Target, the flagellar transcriptional regulator FlhC from Burkholderiaceae: MLTVGSQPTLNERIARVLIQSGTRRPVVKSMSRVPDPKIDQMYTQEIGRNSTSGQLPSSLEWFTKTHRIQMHAAFLLLAYRRIHKSLRSGTFEGMMPDSIPRIAFTRTLTWYHEICGGQDNAIISSQRLYTLIRTFADAQSINQRGNEAAEIKLHHCATCKLPLIVPRHYTEYHCAEHKPKGRRSTKG

Starting design, a 66-residue minibinder: MTKEEKKEQLLRVFEDLPDESGGRESAELSRRERELLEEFFKANGWSDEERAEFKAELARRRRRRR

The two are predicted to dock like this:
Amino acid sequence: MLTVGSQPTLNERIARVLIQSGTRRPVVKSMSRVPDPKIDQMYTQEIGRNSTSGQLPSSLEWFTKTHRIQMHAAFLLLAYRRIHKSLRSGTFEGMMPDSIPRIAFTRTLTWYHEICGGQDNAIISSQRLYTLIRTFADAQSINQRGNEAAEIKLHHCATCKLPLIVPRHYTEYHCAEHKPKGRRSTKG
Amino acid sequence: MTKEEKKEQLLRVFEDLPDESGGRESAELSRRERELLEEFFKANGWSDEERAEFKAELARRRRRRR
Repeated sequence: MLTVGSQPTLNERIARVLIQSGTRRPVVKSMSRVPDPKIDQMYTQEIGRNSTSGQLPSSLEWFTKTHRIQMHAAFLLLAYRRIHKSLRSGTFEGMMPDSIPRIAFTRTLTWYHEICGGQDNAIISSQRLYTLIRTFADAQSINQRGNEAAEIKLHHCATCKLPLIVPRHYTEYHCAEHKPKGRRSTKG
Repeated sequence: MTKEEKKEQLLRVFEDLPDESGGRESAELSRRERELLEEFFKANGWSDEERAEFKAELARRRRRRR
């Protein structure tokens, strides 16, 4: 409760969850629409100190550093899309269109932290999830499938169709199980 | 989130991981899919019985999806 005797708004509920998840101010502001002075107040109340300073991670190539990261990223993108679709089909009355992506992000993040056994175990931080989802949301507005973004794309293993986040310019990316013998894999 | 809600959401996401266009021949879990599931099973303390039930239900869902 942010104030005695009042109900928190949707935006304040989103902000609280994101702050508790270790999310930095620019992402909290973007997803919750709460003004900076209020975010600072909420950070102090929830965490007991000011928000963490520093640059947001912006490297898209980071998502291709290891196969585990590639799998987690593809998994999270697909989970976000499923939650987003579920929200659109489940309750449309009284819900503003711009609330659905913000709620879907927040639910994806909290669910990911839960299935990882805690946020400290999540290899993809909330800041990186934000970058991932925004990158592919922009791609979706430009092309029908939304699978290709600036430097990365959602690709399926050429053999088993396992989804992976891979560098945009590479084709025939295989999972480790189906890597062709004697051929060098694509970088990523 | 309850244990059942986590299970259902995990089933739904994993059901859709393979591309639908190639899903018939990819109903089996790849090694990397098994590793990812085992990572989440371990993190949540699921018993061997719970893991087997999950995998069986996932296989059933993937077959119906075809």

The site centred on a hydrophobic, helical patch of FlhC formed by M71, F75, A79, I83, W111 and I115. Charged R68, R82 and E114 bordered it, and H156, K161, L162 and P163 lay on neighbouring strands. The binder covered it with two helices and their connecting loop.

All structures and outcomes here were computed, with effects judged by comparing modelled interfaces, and none was measured. Each design was compared with the template, the best design up to that point. Substitutions always refer to the binder.

## Design 1

K6I/L29E was predicted to bind much more weakly than the starting design. In helix 1, K6 had rested against the target's E114, while loop residue L29 had no stable contact. Isoleucine removed a positive charge near that acid, but the variant could not be placed reliably, leaving the cause open.

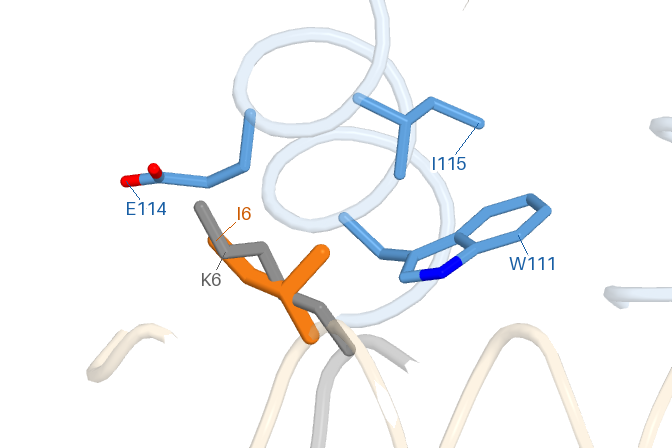
K6I beside target W111, E114 and I115, with the old side chain gray, the new one orange and target residues blue. Each close-up shows one of several predicted models, with close polar atoms joined by dashes; a bond that most other predictions lack is treated as absent in the text.

## Design 2

L10F/P18I was predicted to bind far more weakly. L10, in helix 1, had packed against the target's F75 and W111, and loop residue P18 had only grazed H156, C160 and K161. No dependable complex emerged. Phenylalanine may have fitted the aromatic patch poorly, or losing proline may have loosened the loop.

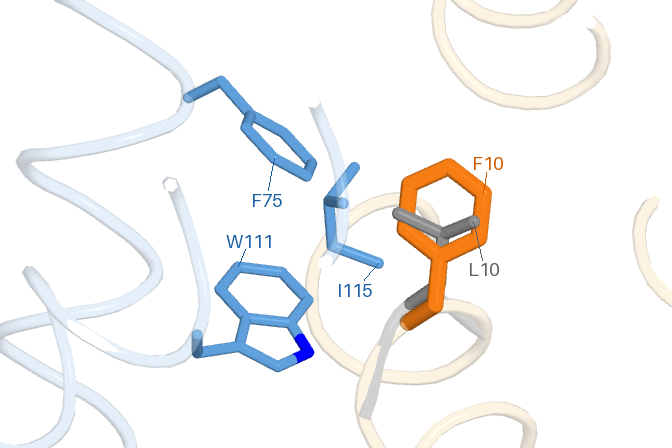
L10F with target F75, W111 and I115.

## Design 3

With R12K/L36V, predicted binding was much weaker, and the binder's placement became uncertain. R12, in helix 1, had sat near the target's R82, a like-charge pairing that lysine would preserve. L36, in helix 2, had covered target M71, H72 and F75. Valine is shorter and less suited to helices, so it may have left that patch underfilled.

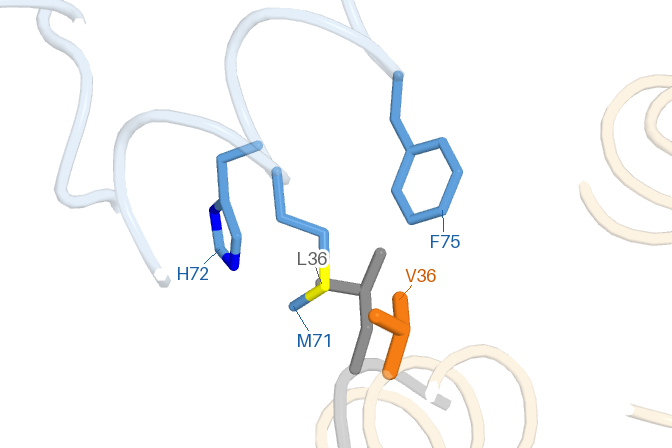
L36V with target M71, H72 and F75.

## Design 4

L10M/F40N was also predicted to bind far more weakly. F40, in helix 2, had lain against the target's H72, F75 and I115. A small polar asparagine would cover that surface poorly, and methionine offered a more flexible chain in place of L10. Without a credible bound structure, neither explanation could be checked.

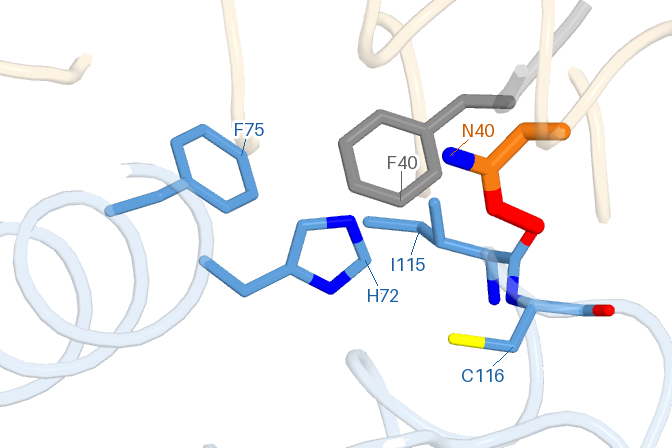
F40N with target H72, F75, I115 and C116.

## Design 5

For M1D/E33Y, the prediction was much weaker binding. The binder's terminal M1 had touched target W111, and E33 in helix 2 had touched L162. Aspartate would be a poor partner for the tryptophan ring, and tyrosine added bulk, but no trustworthy arrangement was found to show which mattered.

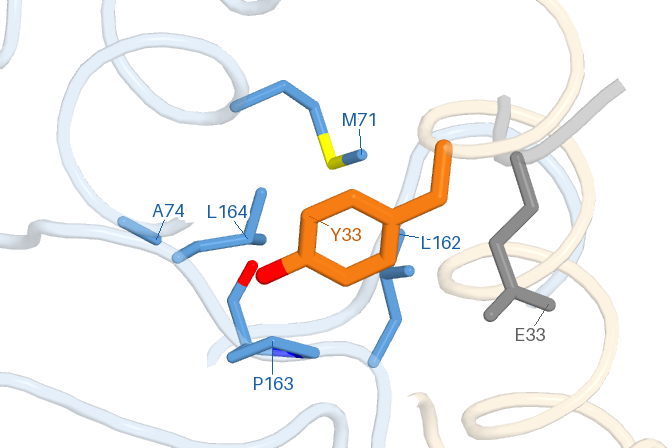
E33Y, overlaid on the template's pose, with target M71, A74, L162, P163 and L164.

## Design 6

V13A/F40M was predicted to bind far more weakly, with no well-defined complex. V13, in helix 1, had nestled among the target's F75, A79 and W111. Both replacements were nonpolar, but alanine shortened one contact with F75 and methionine removed the ring from another, suggesting that shape mattered as well as hydrophobicity.

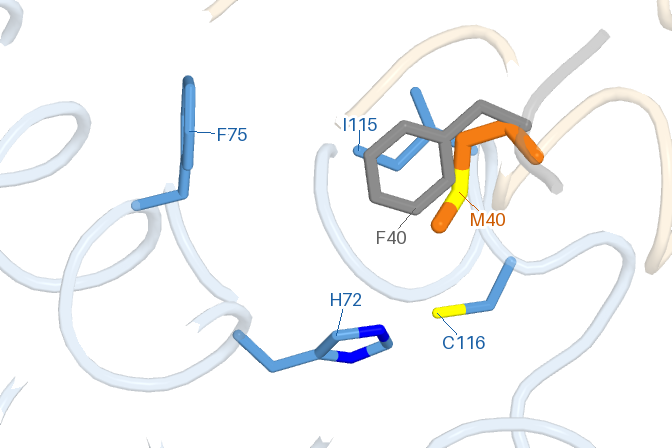
F40M with target H72, F75, I115 and C116.

## Design 7

L10Y/E39D gave much weaker predicted binding. E39, in helix 2, had formed a salt bridge with target R68 and a hydrogen bond to H72. Aspartate kept the charge but may have lacked the reach, while tyrosine put a bulky ring in L10's place. The new contacts could not be established.

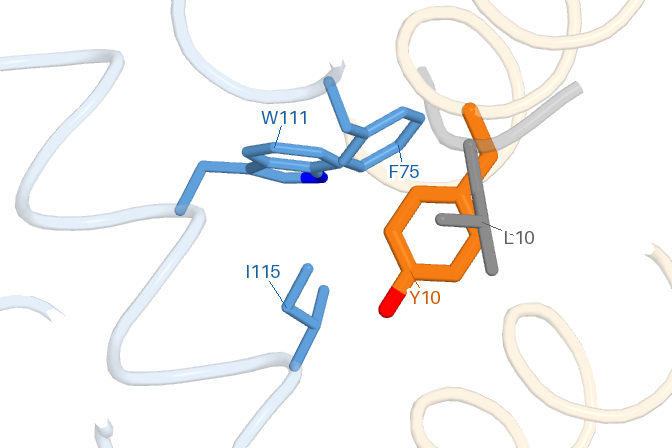
L10Y with target F75, W111 and I115.

## Design 8

K6S/R12Q was predicted to bind more tightly and became the template. S6 hydrogen-bonded to target W111, replacing lysine's contact with E114. Q12 still packed against target R82, without the backbone hydrogen bond but also without the like charge. Elsewhere, binder R31 and R32 gained salt bridges to target E177, and R31 lost its backbone bond there. Reduced repulsion plausibly helped, although neither substitution was tested alone.

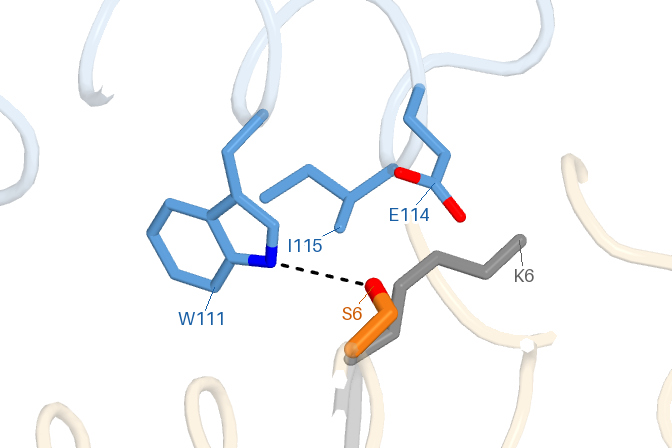
K6S with target W111, E114 and I115.

## Design 9

Q9M/F40N was predicted to bind much more weakly than the new template. Q9, in helix 1, had touched target I83 and W111, which would seem reasonable partners for methionine. As in design 4, F40N came with an unresolved binding mode, hinting that the lost phenylalanine was the larger problem.

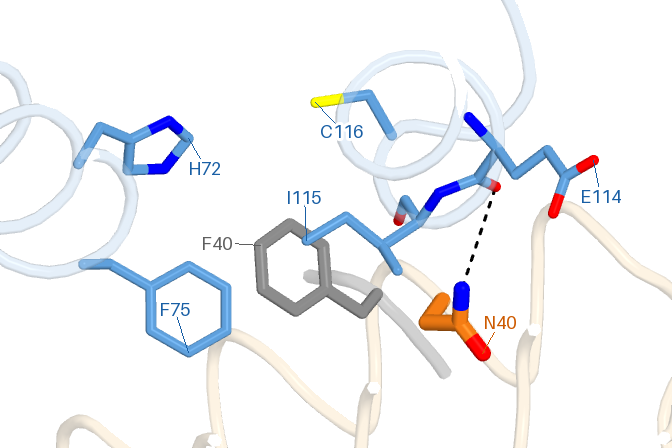
F40N with target H72, F75, E114, I115 and C116.

## Design 10

Predicted binding was far weaker for L10K/R31N, and the binder found no convincing position. Lysine introduced a charge where L10 had met target F75 and W111. Asparagine could not reproduce the salt bridge from R31, in helix 2, to target E177. Either could have been costly.

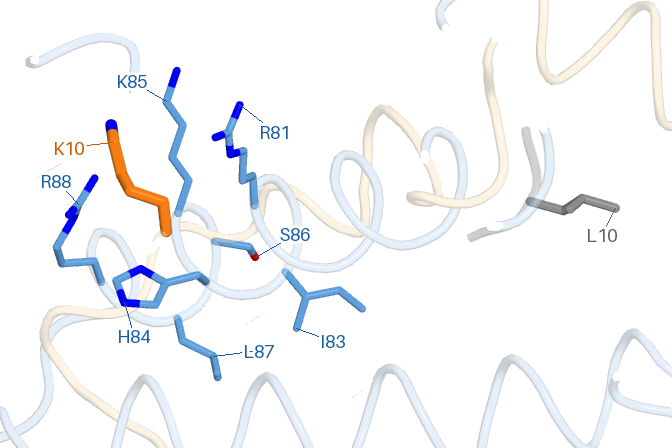
L10K, overlaid on the template's pose, with target residues R81 and I83 through R88.

## Design 11

Q12F/V13I was predicted to bind much more weakly. F12 still lay against target R82 and added a backbone hydrogen bond, and I13 kept valine's partners F75, A79 and W111. However, binder L10 lost target F75, L17 lost P163, and S6 lost its bond to W111. Binder R65 also approached the like-charged R82. The larger side chains may have shifted helix 1, though the contacts only partly explain so large a drop.

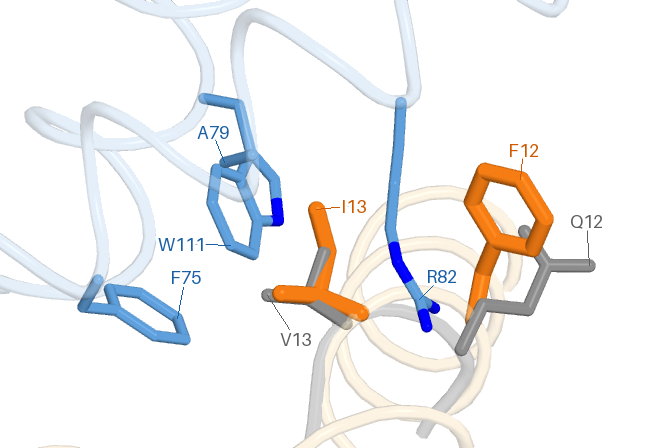
Q12F and V13I with target F75, A79, R82 and W111.

## Design 12

M1F/E20L was predicted to bind more weakly. F1 kept target W111 and added R107, while loop position 20 traded target H156 for L78. Binder S21 gained contacts with H156 and P163, but S6 lost its bond to W111, P18 lost K161, and E33 lost L162. The added hydrophobic groups apparently rearranged the interface without a net benefit.

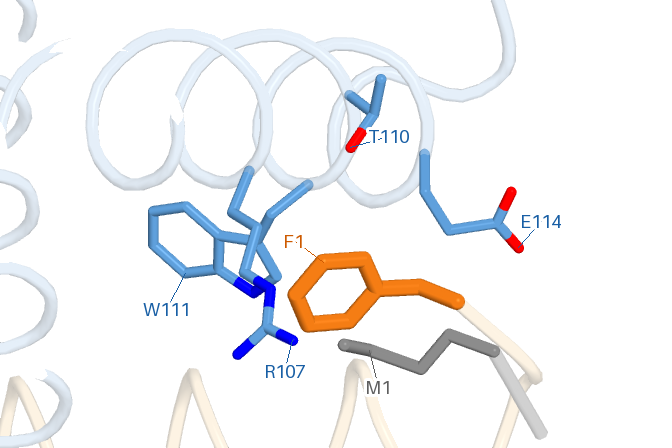
M1F with target R107, T110, W111 and E114.

## Design 13

For V13I/L17P, much weaker binding was predicted. Loop residue L17 had spanned target F75, L162 and P163, whereas proline made no lasting contact, probably lacking the reach. I13 kept its partners and added R82, but binder Q12 lost R82 and E33 lost L162. L10 again left target F75, as in the other V13I design.

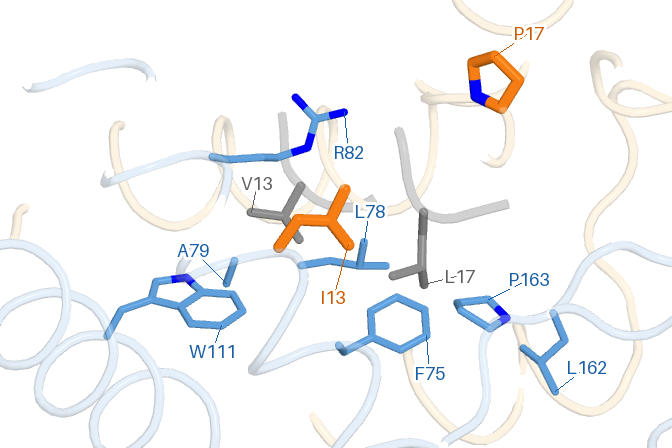
V13I and L17P with target F75, L78, A79, R82, W111, L162 and P163.

## Design 14

S21E/N44V was predicted to bind far more weakly and yielded no reliable complex. Loop residue S21 had lacked a consistent partner. N44, in helix 2, had packed against target I115 and hydrogen-bonded to its backbone. Valine's side chain cannot form that bond, which may account for part of the loss.

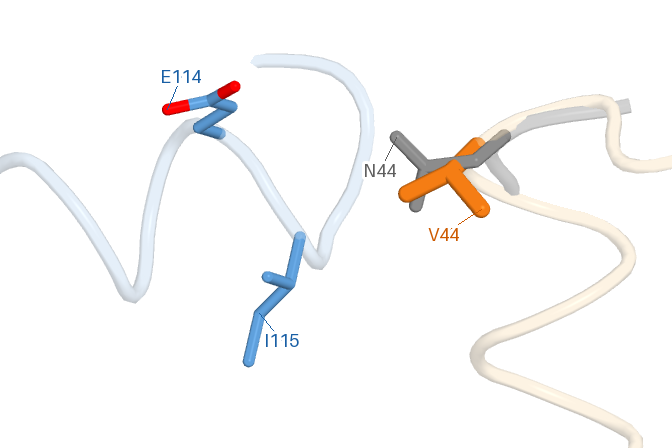
N44V, overlaid on the template's pose, with target E114 and I115.

## Design 15

V13K/E39R led to much weaker predicted binding, with the bound orientation undetermined. Lysine put a charge into V13's hydrophobic niche by target F75 and A79. Arginine reversed the charge facing target R68, presumably turning a salt bridge into repulsion.

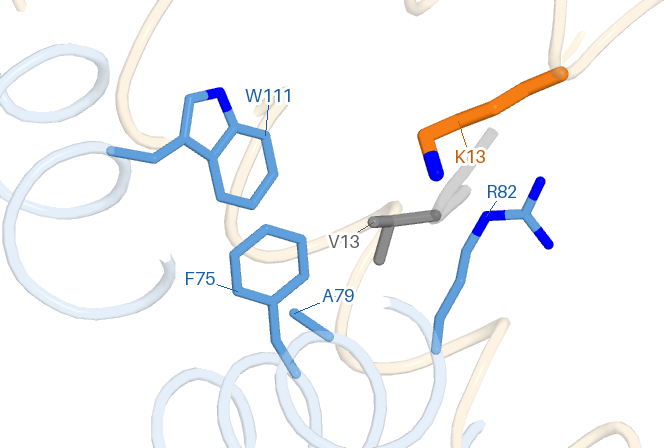
V13K, overlaid on the template's pose, with target F75, A79, R82 and W111.

## Design 16

Q9L/L17Y was predicted to bind more tightly and became the template. L9 kept target I83 and W111 and added R82. Y17 kept F75 and P163 and exchanged L162 for K161, while binder P18 gained a backbone hydrogen bond to target H156. Leucine plausibly suited the nonpolar patch, and tyrosine the edge where it met the strands. The pair prevailed although S6's earlier bond to W111 was lost, along with L10's contact with F75 and V13's with W111.

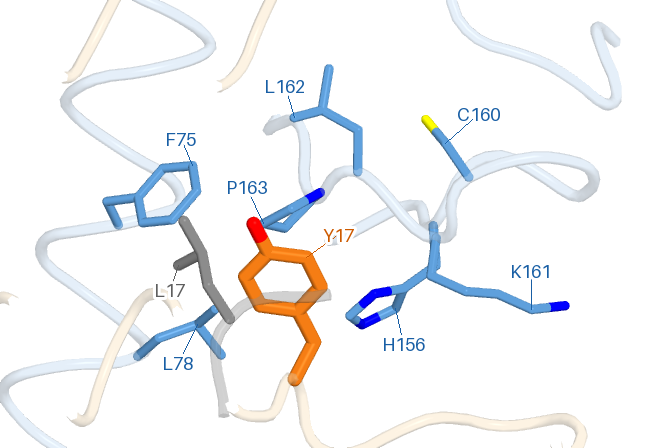
L17Y with target F75, L78, H156, C160, K161, L162 and P163.

## What the predictions favored

The best design carried K6S/Q9L/R12Q/L17Y, had a confidently modelled interface, and was predicted to bind much more tightly than the start.

Final sequence: MTKEESKELLLQVFEDYPDESGGRESAELSRRERELLEEFFKANGWSDEERAEFKAELARRRRRRR

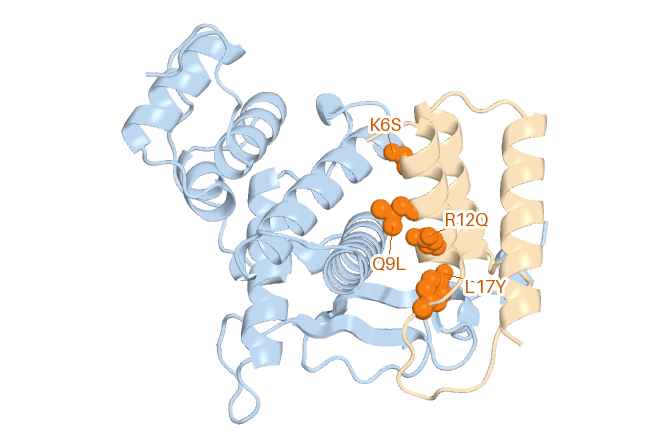
The final complex, with the target pale blue, the binder pale orange and side chains that differ from the start as orange spheres.

Substitutions were always paired, so preferences at single positions remain inferences. The predictions favored well-fitted hydrophobic side chains over the target's central patch: binder L9 and L10 at W111, V13 and F14 at F75, L36 at M71 and F75, and F40 at H72 and I115. In the loop, they favored a large side chain such as Y17, reaching from target F75 to P163.

Around the rim, they favored a small polar S6 by target W111, a neutral Q12 by R82, the long acidic E39 by R68 and H72, and N44's amide against the backbone of E114 and I115.

The changes to avoid, on these predictions, were charges in the hydrophobic patch, positive residues facing target R68 or R82, and proline at binder position 17. Every design that replaced L10, V13, L36, E39, F40 or N44 was predicted to bind much more weakly, even when the replacement was chemically similar.